# Tuning a nanobody against ribosomal protein uL24

The starting design is a 120-residue nanobody that sets all three CDRs against a patch of strands and loops on uL24, a protein of the large ribosomal subunit from Gammaproteobacteria. All structures and binding effects here are computed estimates, and only experiments could confirm them.

Target sequence: MRKIRQEDQVIVIAGRDKGKRGEVVRVLDDDRLVVAGVNLVKKHQRANPQANQQGGILEREAPIHVSNVAIYNEESDRPDRVGIRVEDGRRVRYFKSDGSLVDGE

Starting nanobody: EVQLVESGGGLVQPGGSLRLSCTTSTSLYRLISMGWYRQAPGKQRELVASILIDGSTKYADSMKGRFTISRDNARNTVFLEMNNLTTEDTAVYYCNAYDFGPSGDADDYWGQGTQVTVSS

Here is the predicted structure of the unmutated complex.
Amino acid sequence: MRKIRQEDQVIVIAGRDKGKRGEVVRVLDDDRLVVAGVNLVKKHQRANPQANQQGGILEREAPIHVSNVAIYNEESDRPDRVGIRVEDGRRVRYFKSDGSLVDGE
Amino acid sequence: EVQLVESGGGLVQPGGSLRLSCTTSTSLYRLISMGWYRQAPGKQRELVASILIDGSTKYADSMKGRFTISRDNARNTVFLEMNNLTTEDTAVYYCNAYDFGPSGDADDYWGQGTQVTVSS
Repeated sequence: MRKIRQEDQVIVIAGRDKGKRGEVVRVLDDDRLVVAGVNLVKKHQRANPQANQQGGILEREAPIHVSNVAIYNEESDRPDRVGIRVEDGRRVRYFKSDGSLVDGE
Repeated sequence: EVQLVESGGGLVQPGGSLRLSCTTSTSLYRLISMGWYRQAPGKQRELVASILIDGSTKYADSMKGRFTISRDNARNTVFLEMNNLTTEDTAVYYCNAYDFGPSGDADDYWGQGTQVTVSS
């Protein structure tokens, strides 16, 4: 069970995008994430007249390491680390600061 | 590492107002959030208001409309304006700063607290 999952709301806690908030759109195998609106990089796209493509600069989210984000805890209004515990025979994610469930209920 | 100095507490009559200030030893642009908490005798410390690094604010439901959190980034100071105070607002008010260290551990920094007493 992963601590950070697709659709989680996260805040960047370190690096150039510190403080930015976004949704996890993809979880990668090597402890990296793609987060909407975070870690935007510029790609220079060359013009290709044969394919009717105009050149230009595009911005795309590049992967960011899981250690640079934390899940937003709405109750405390801050990013928070999560743990995993067993409740009623099921593994659940909980916020370490207050013990509340990440996924509610 | 982050030092917080609160001021502005005191004794006030019901219906009165106070403005609390908290000055930090570091830039507010470096802290994930700042906040005000309070603790009345025999009760647990509770959130009053918070302001994230992006400027968004949150208030506890009982403080809506009466309390305002704001910040002055140039002076590294966070304020809590408290209006229409009642005896139930009597507590020690604490400034909080929250950030993550180089190892990724979350750290809370607390001031020493300032007493607010609402009494006729």

Numbering runs sequentially along each chain, without an antibody scheme. The interface centres on the target's Asp77, Arg78 and Pro79. CDR2 meets Asp77 and also reaches the target's Gly19 and Arg21, while CDR3 covers Arg78, Pro79 and the neighbouring Ile13 and Arg81. CDR1 and CDR3 both engage the target's Lys18.

Each variant is built on and compared with the best design so far, called the reference.

## Y98F

The binder's Tyr98, in CDR3, lies against the target's Arg78 and Pro79 and hydrogen-bonds to the Pro79 backbone. Phenylalanine keeps the ring and drops the hydroxyl.

This edit is expected to hurt badly, and no reliable pose emerges. The missing hydrogen bond is the obvious suspect, though that inference applies only to this version of the interface. The starting design remains the reference.

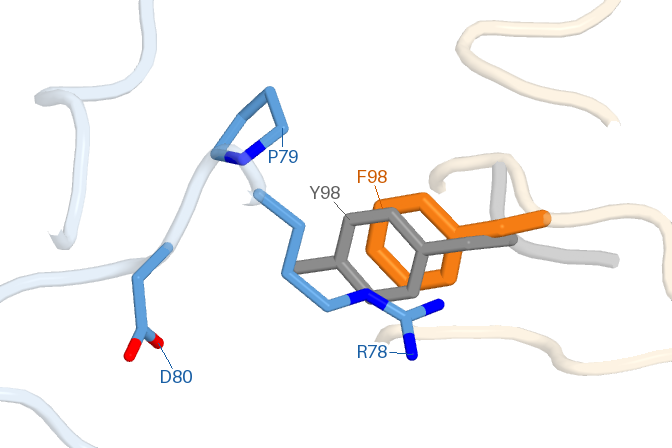
Y98F, with the old side chain in gray, the new one in orange and the target's Arg78, Pro79 and Asp80 in blue. Each close-up shows one of several predicted models, with close polar atoms joined by dashes; a bond that most other predictions lack is treated as absent in the text.

## I53T

In CDR2, Ile53 rests on the target's Gly19. Threonine is similarly branched, but smaller and polar.

The swap is expected to hurt, so Ile53 stays. The variant's placement is uncertain, but a plausible reading is that isoleucine better covers the backbone left exposed by a glycine.

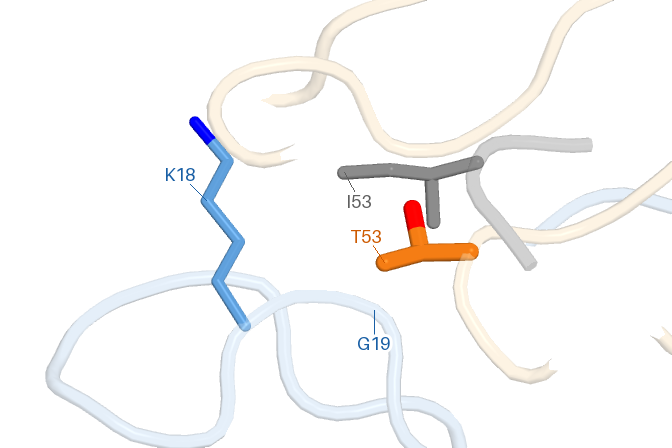
I53T beside the target's Lys18 and Gly19.

## L52R

Leu52, also in CDR2, leans on the target's Asp77. Arginine brings a positive charge near that acid.

It is expected to hurt severely and is dropped. With no convincing pose, there is no evidence of a new salt bridge. The long, charged side chain may fit poorly where a compact leucine sits.

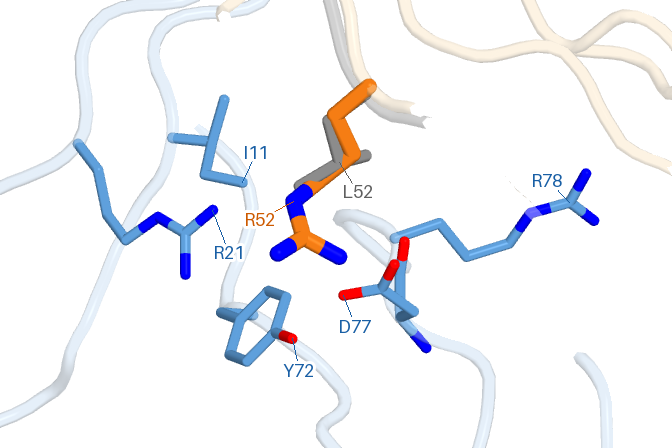
L52R overlaid on the reference pose, with the target's Ile11, Arg21, Tyr72, Asp77 and Arg78.

## F100M

Phe100 in CDR3 contacts the target's Ile13, Pro79 and Arg81. Methionine replaces its rigid ring with a flexible hydrophobic chain.

The change is expected to help, and this variant becomes the reference. Met100 keeps those contacts and adds the target's Asp80, perhaps because it follows the surface more closely. Elsewhere, the binder's Tyr37 gains a hydrogen bond to the target's Arg78, while the binder's Asp54 loses its salt bridge to the target's Arg21, so the effect may not be purely local.

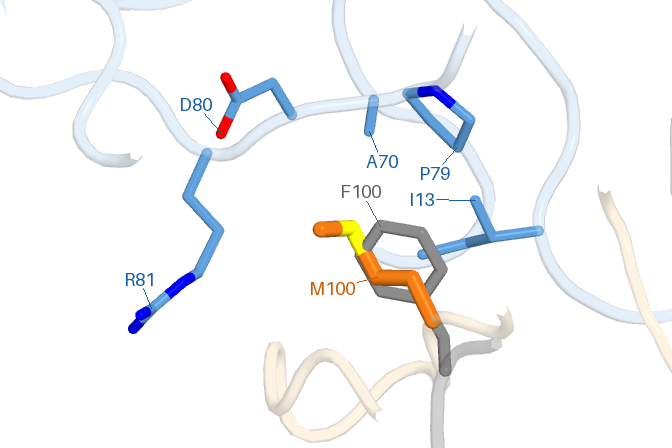
F100M among the target's Ile13, Ala70, Pro79, Asp80 and Arg81.

## S33T

Ser33 in CDR1 only grazes the target's Asp77 and Arg78. Threonine adds a methyl group and retains the hydroxyl.

This is expected to help, and it joins Met100 in the reference. Thr33 hydrogen-bonds to the backbone of the target's Asp77, and the binder's Leu52 now reaches the target's Arg21. Branching probably holds the hydroxyl in a more useful orientation.

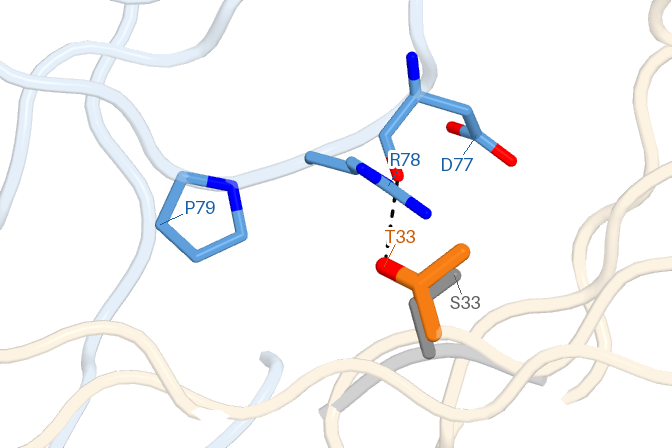
S33T next to the target's Asp77, Arg78 and Pro79.

## G104S

In the current reference, Gly104 of CDR3 makes only glancing contact with the target's Arg81. Serine gives it a small side chain.

Even that is expected to hurt a great deal, and glycine is kept. Ser104 still only brushes Arg81. The binder's Pro102 gains contact with the target's Ala14, and its Ile53 loses contact with the target's Lys18. These shifts hardly explain so large a penalty; the loop may need a backbone shape that glycine adopts more easily.

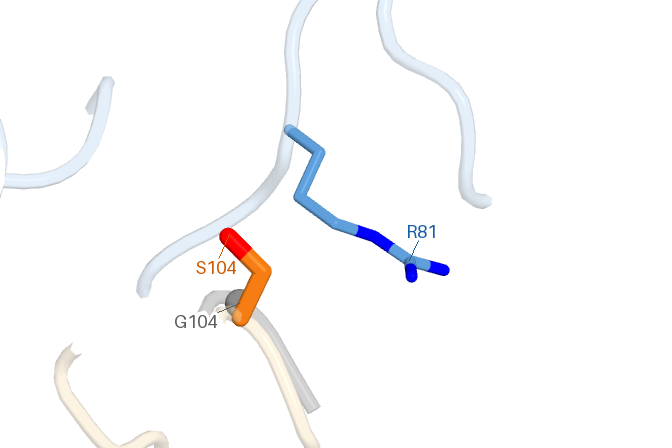
G104S near the target's Arg81.

## S50G, Y98R and G101L

The binder's Ser50 sits against the target's Asp77 and hydrogen-bonds to it, Tyr98 covers the target's Arg78 and Pro79, and Gly101 skims the target's Ile13. They become glycine, arginine and leucine, respectively.

Together the edits are expected to hurt heavily, and none is kept. No dependable pose results. Losing the serine hydroxyl and putting a positive charge beside the target's Arg78 both look unfavorable, but this variant cannot apportion blame.

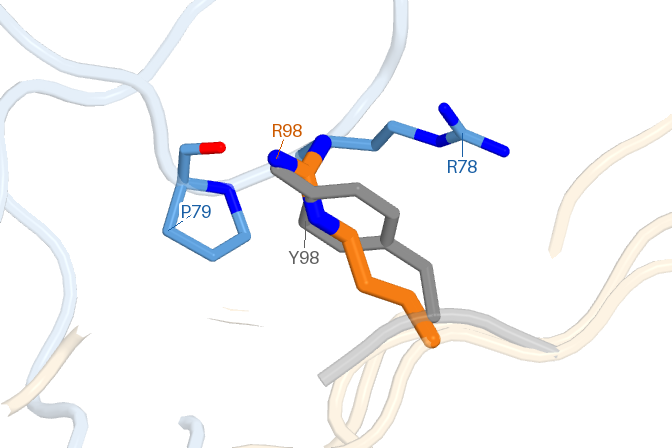
Y98R overlaid on the reference pose, with the target's Arg78 and Pro79.

## L52Y, D54T and P102S

The binder's Leu52 touches the target's Arg21 and Asp77. Its Asp54 scarcely reaches the target's Gly19, and its Pro102 lightly meets the target's Ile13, Ala14 and Ser67. They become tyrosine, threonine and serine.

The combination is expected to make little difference, so the reference stands. The nanobody, however, docks differently. Tyr52 lies on the target's Val25 and Ala36 and hydrogen-bonds to its Glu61. Thr54 contacts the target's Gln6, Glu7, Glu23 and Val25, with a hydrogen bond to Glu23, and Ser102 hydrogen-bonds to the target's Asp29. A tie in another pose says little about how these residues suit the original site.

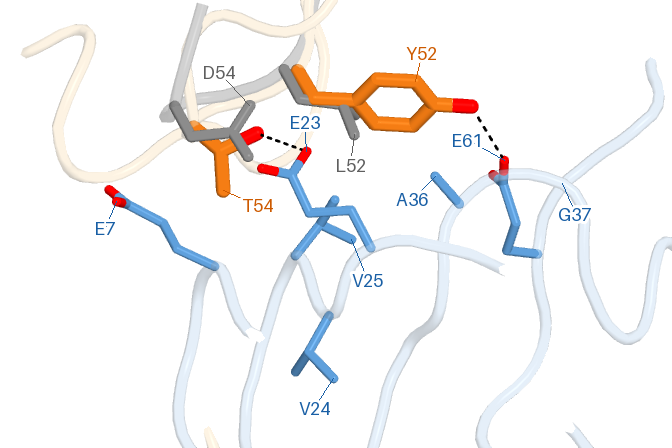
L52Y and D54T, with the reference overlaid on the variant's pose, near the target's Glu7, Glu23, Val25, Ala36 and Glu61.

## Y29L

Tyr29 in CDR1 has only marginal contact with the target's Lys18. Leucine removes its ring and hydroxyl.

The edit is expected to hurt sharply and leaves no trustworthy pose, so tyrosine stays. Direct contacts do not account for this. Tyr29 may instead support the shape of CDR1.

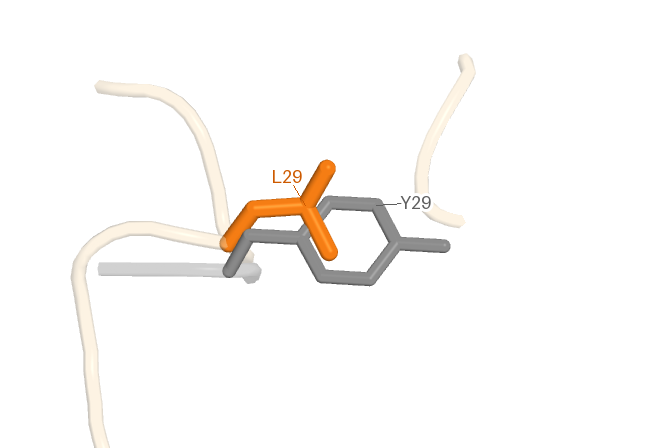
Y29L, with no target residue close enough to be drawn.

## P102S

Here Pro102 of CDR3, which brushes the target's Ile13, Ala14 and Ser67, becomes serine on its own.

Alone, the edit is expected to hurt and is not adopted. Ser102 makes the same faint contacts, plus an equally faint one with the target's Asn68. Proline's rigidity may be what the loop misses.

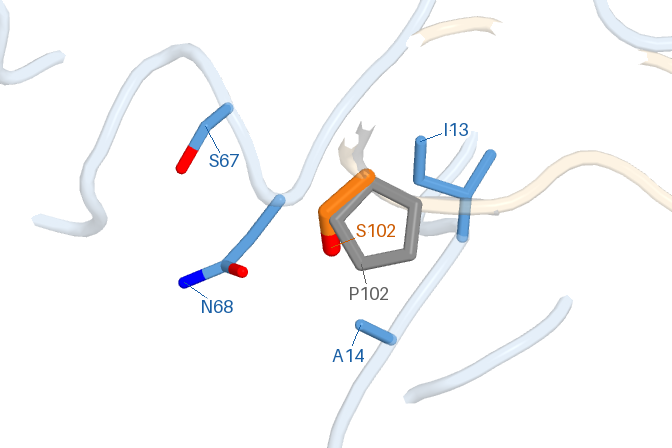
P102S with the target's Ile13, Ala14, Ser67 and Asn68.

## T33G, S50G and D108Q

The binder's Thr33 and Ser50 both hydrogen-bond to the target's Asp77, and Asp108 in CDR3 forms a salt bridge with the target's Arg78. The first two become glycine and the third a neutral glutamine.

This set is expected to hurt greatly, and the reference is unchanged. The variant cannot be placed with confidence. Stripping polar partners from adjacent target residues probably undermines the centre of the interface, though each edit's share is unknown.

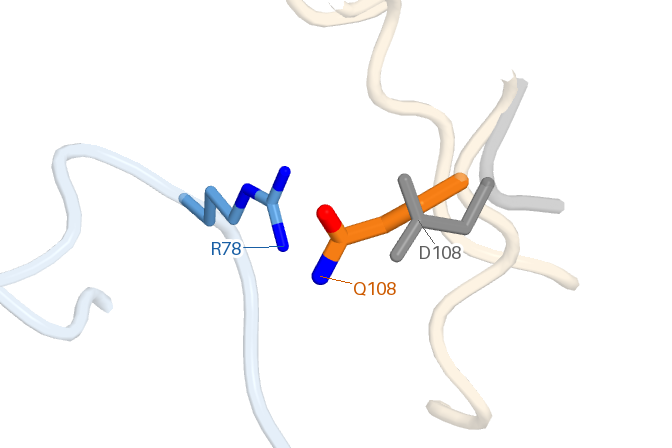
D108Q overlaid on the reference pose, beside the target's Arg78.

## K58D, D99I and G104D

The binder's Lys58 lies against the target's Asp77, Asp99 forms a salt bridge with the target's Lys18, and Gly104 just reaches the target's Arg81. Positions 58 and 104 become aspartate, and 99 becomes isoleucine.

These edits are expected to hurt badly and are discarded. No clear pose is found. Possible causes include repulsion from the target's acidic Glu74, Glu75 and Asp77, the lost salt bridge, and the replacement of Gly104, where serine is already costly.

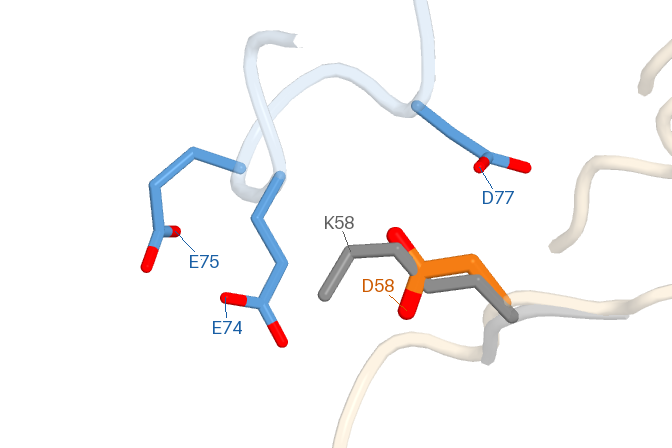
K58D overlaid on the reference pose, with the target's Glu74, Glu75 and Asp77.

## Y98A

Alanine removes both the Tyr98 ring, which covers the target's Arg78 and Pro79, and the hydroxyl that bonds to the Pro79 backbone.

The truncation is expected to hurt severely, so it goes no further. Ala98 still touches Arg78 but loses Pro79, and the binder's Asn96 loses its hydrogen bond to Arg78. The ring likely provides contact surface and also helps position that arginine.

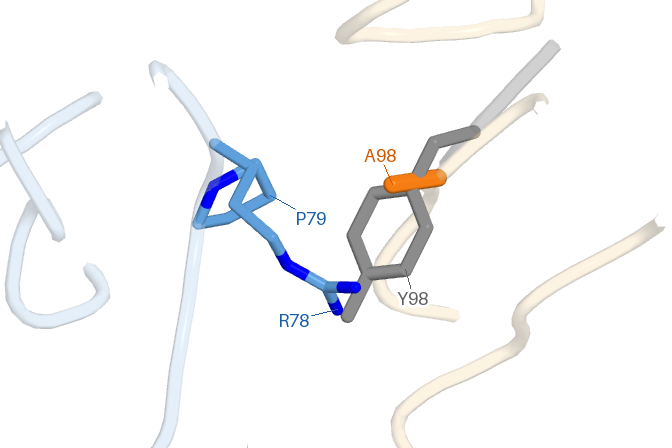
Y98A against the target's Arg78 and Pro79.

## Y98F with Thr33 and Met100

Phenylalanine again replaces the binder's Tyr98, now in a reference carrying S33T and F100M. The tyrosine has the same contacts with the target's Arg78 and Pro79 as before, including the backbone hydrogen bond.

This time the edit is expected to be roughly neutral, and the reference keeps tyrosine. Phe98 lies against both target residues without the hydrogen bond. Set beside Y98A, this suggests that the ring matters more than the hydroxyl here. The contacts gained with Thr33 and Met100 may let the interface absorb a loss that the starting design cannot.

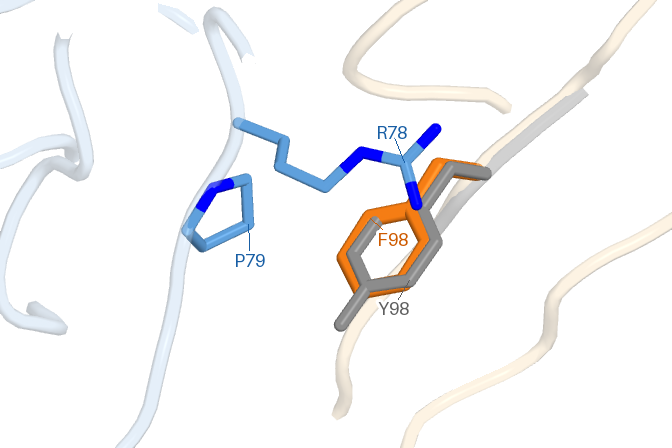
Y98F alongside the target's Arg78 and Pro79.

## S50G

Ser50 in CDR2, which touches and hydrogen-bonds to the target's Asp77, now becomes glycine with no other edit.

That alone is expected to hurt heavily, and serine is retained. Gly50 has no stable contact with the target, and a new salt bridge from the binder's Lys58 to Asp77 does not compensate. The small, well-placed hydroxyl appears important, and its loss could contribute to both earlier combinations containing S50G.

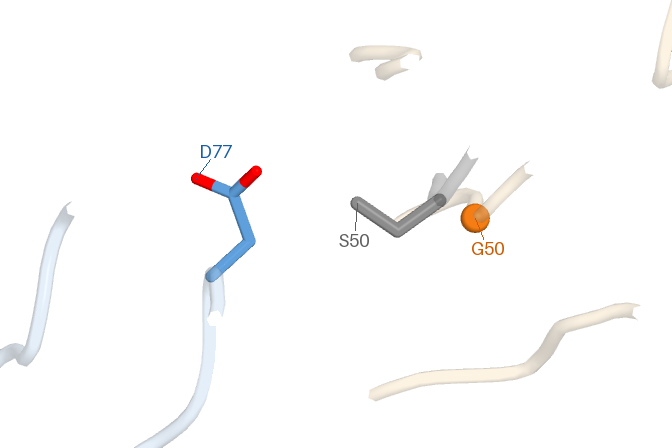
S50G next to the target's Asp77.

## I32T, Y98F and G101A

Ile32 in CDR1 contacts the target's Ile13, Lys18 and Pro79. In CDR3, Tyr98 covers the target's Arg78 and Pro79, bonding to the latter's backbone, while Gly101 grazes the target's Ile13. They become threonine, phenylalanine and alanine.

The trio is expected to help, and all three enter the reference. Thr32 contacts the target's Ile11 and Pro79, Phe98 keeps the ring contacts without the hydrogen bond, and Ala101 still only skims Ile13. Since Y98F alone is neutral in this background, the gain probably involves I32T, G101A or an interplay among the edits, but no variant separates them.

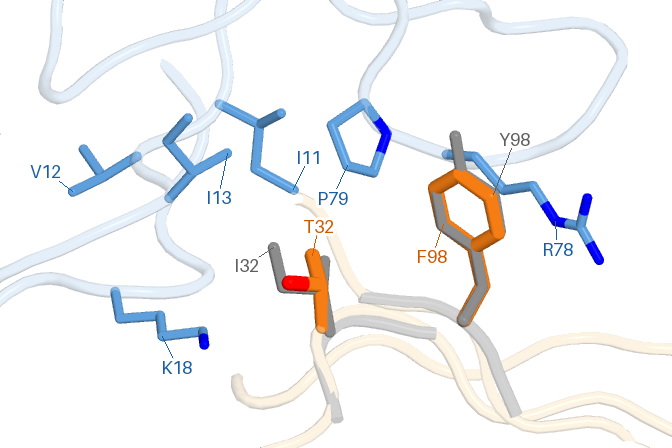
I32T and Y98F with the target's Ile11, Ile13, Lys18, Arg78 and Pro79.

## The resulting design

The best design overall carries I32T, S33T, Y98F, F100M and G101A. It is predicted to be far better than the start, although confidence in its modelled interface is only moderate.

Final sequence: EVQLVESGGGLVQPGGSLRLSCTTSTSLYRLTTMGWYRQAPGKQRELVASILIDGSTKYADSMKGRFTISRDNARNTVFLEMNNLTTEDTAVYYCNAFDMAPSGDADDYWGQGTQVTVSS

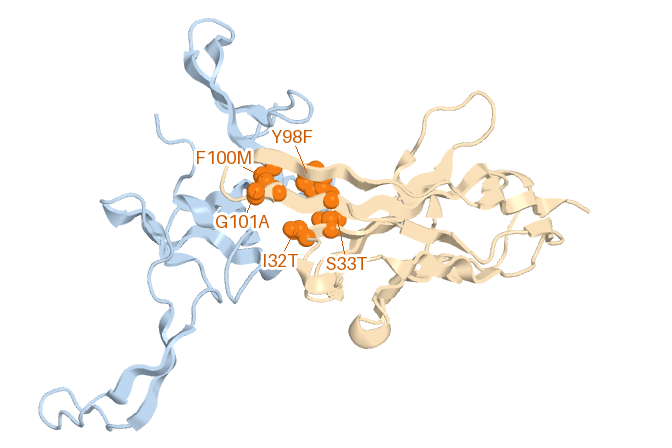
The whole final complex, with the target in pale blue, the binder in pale orange and the side chains that differ from the start as orange spheres.

## What this target wants

The predictions favor a binder built around the target's Asp77, Arg78 and Pro79. Asp77 suits small hydroxyl side chains, the binder's Thr33 and Ser50, with Leu52 and Lys58 alongside. Arg78 takes a hydrogen bond from the binder's Asn96 and a salt bridge from Asp108, while an aromatic ring at binder position 98 covers both Arg78 and Pro79. Phenylalanine serves there with Thr33 and Met100 present, but not in the starting design.

Around that centre, the predictions favor a flexible, hydrophobic Met100 over the target's Ile13 and Pro79 to Arg81, and a nonpolar Ile53 over its Gly19. The binder's Thr32 fits beside the target's Ile11 and Pro79, while its acidic Asp99 and the backbone of its Arg30 hold the target's Lys18.

In the binder, they argue against arginine at 52, threonine at 53, glycine at 50 and alanine at 98, and against removing several polar partners at once. They also favor keeping Tyr29, Pro102 and Gly104, which make little contact with the target when edited but may hold the loops in shape.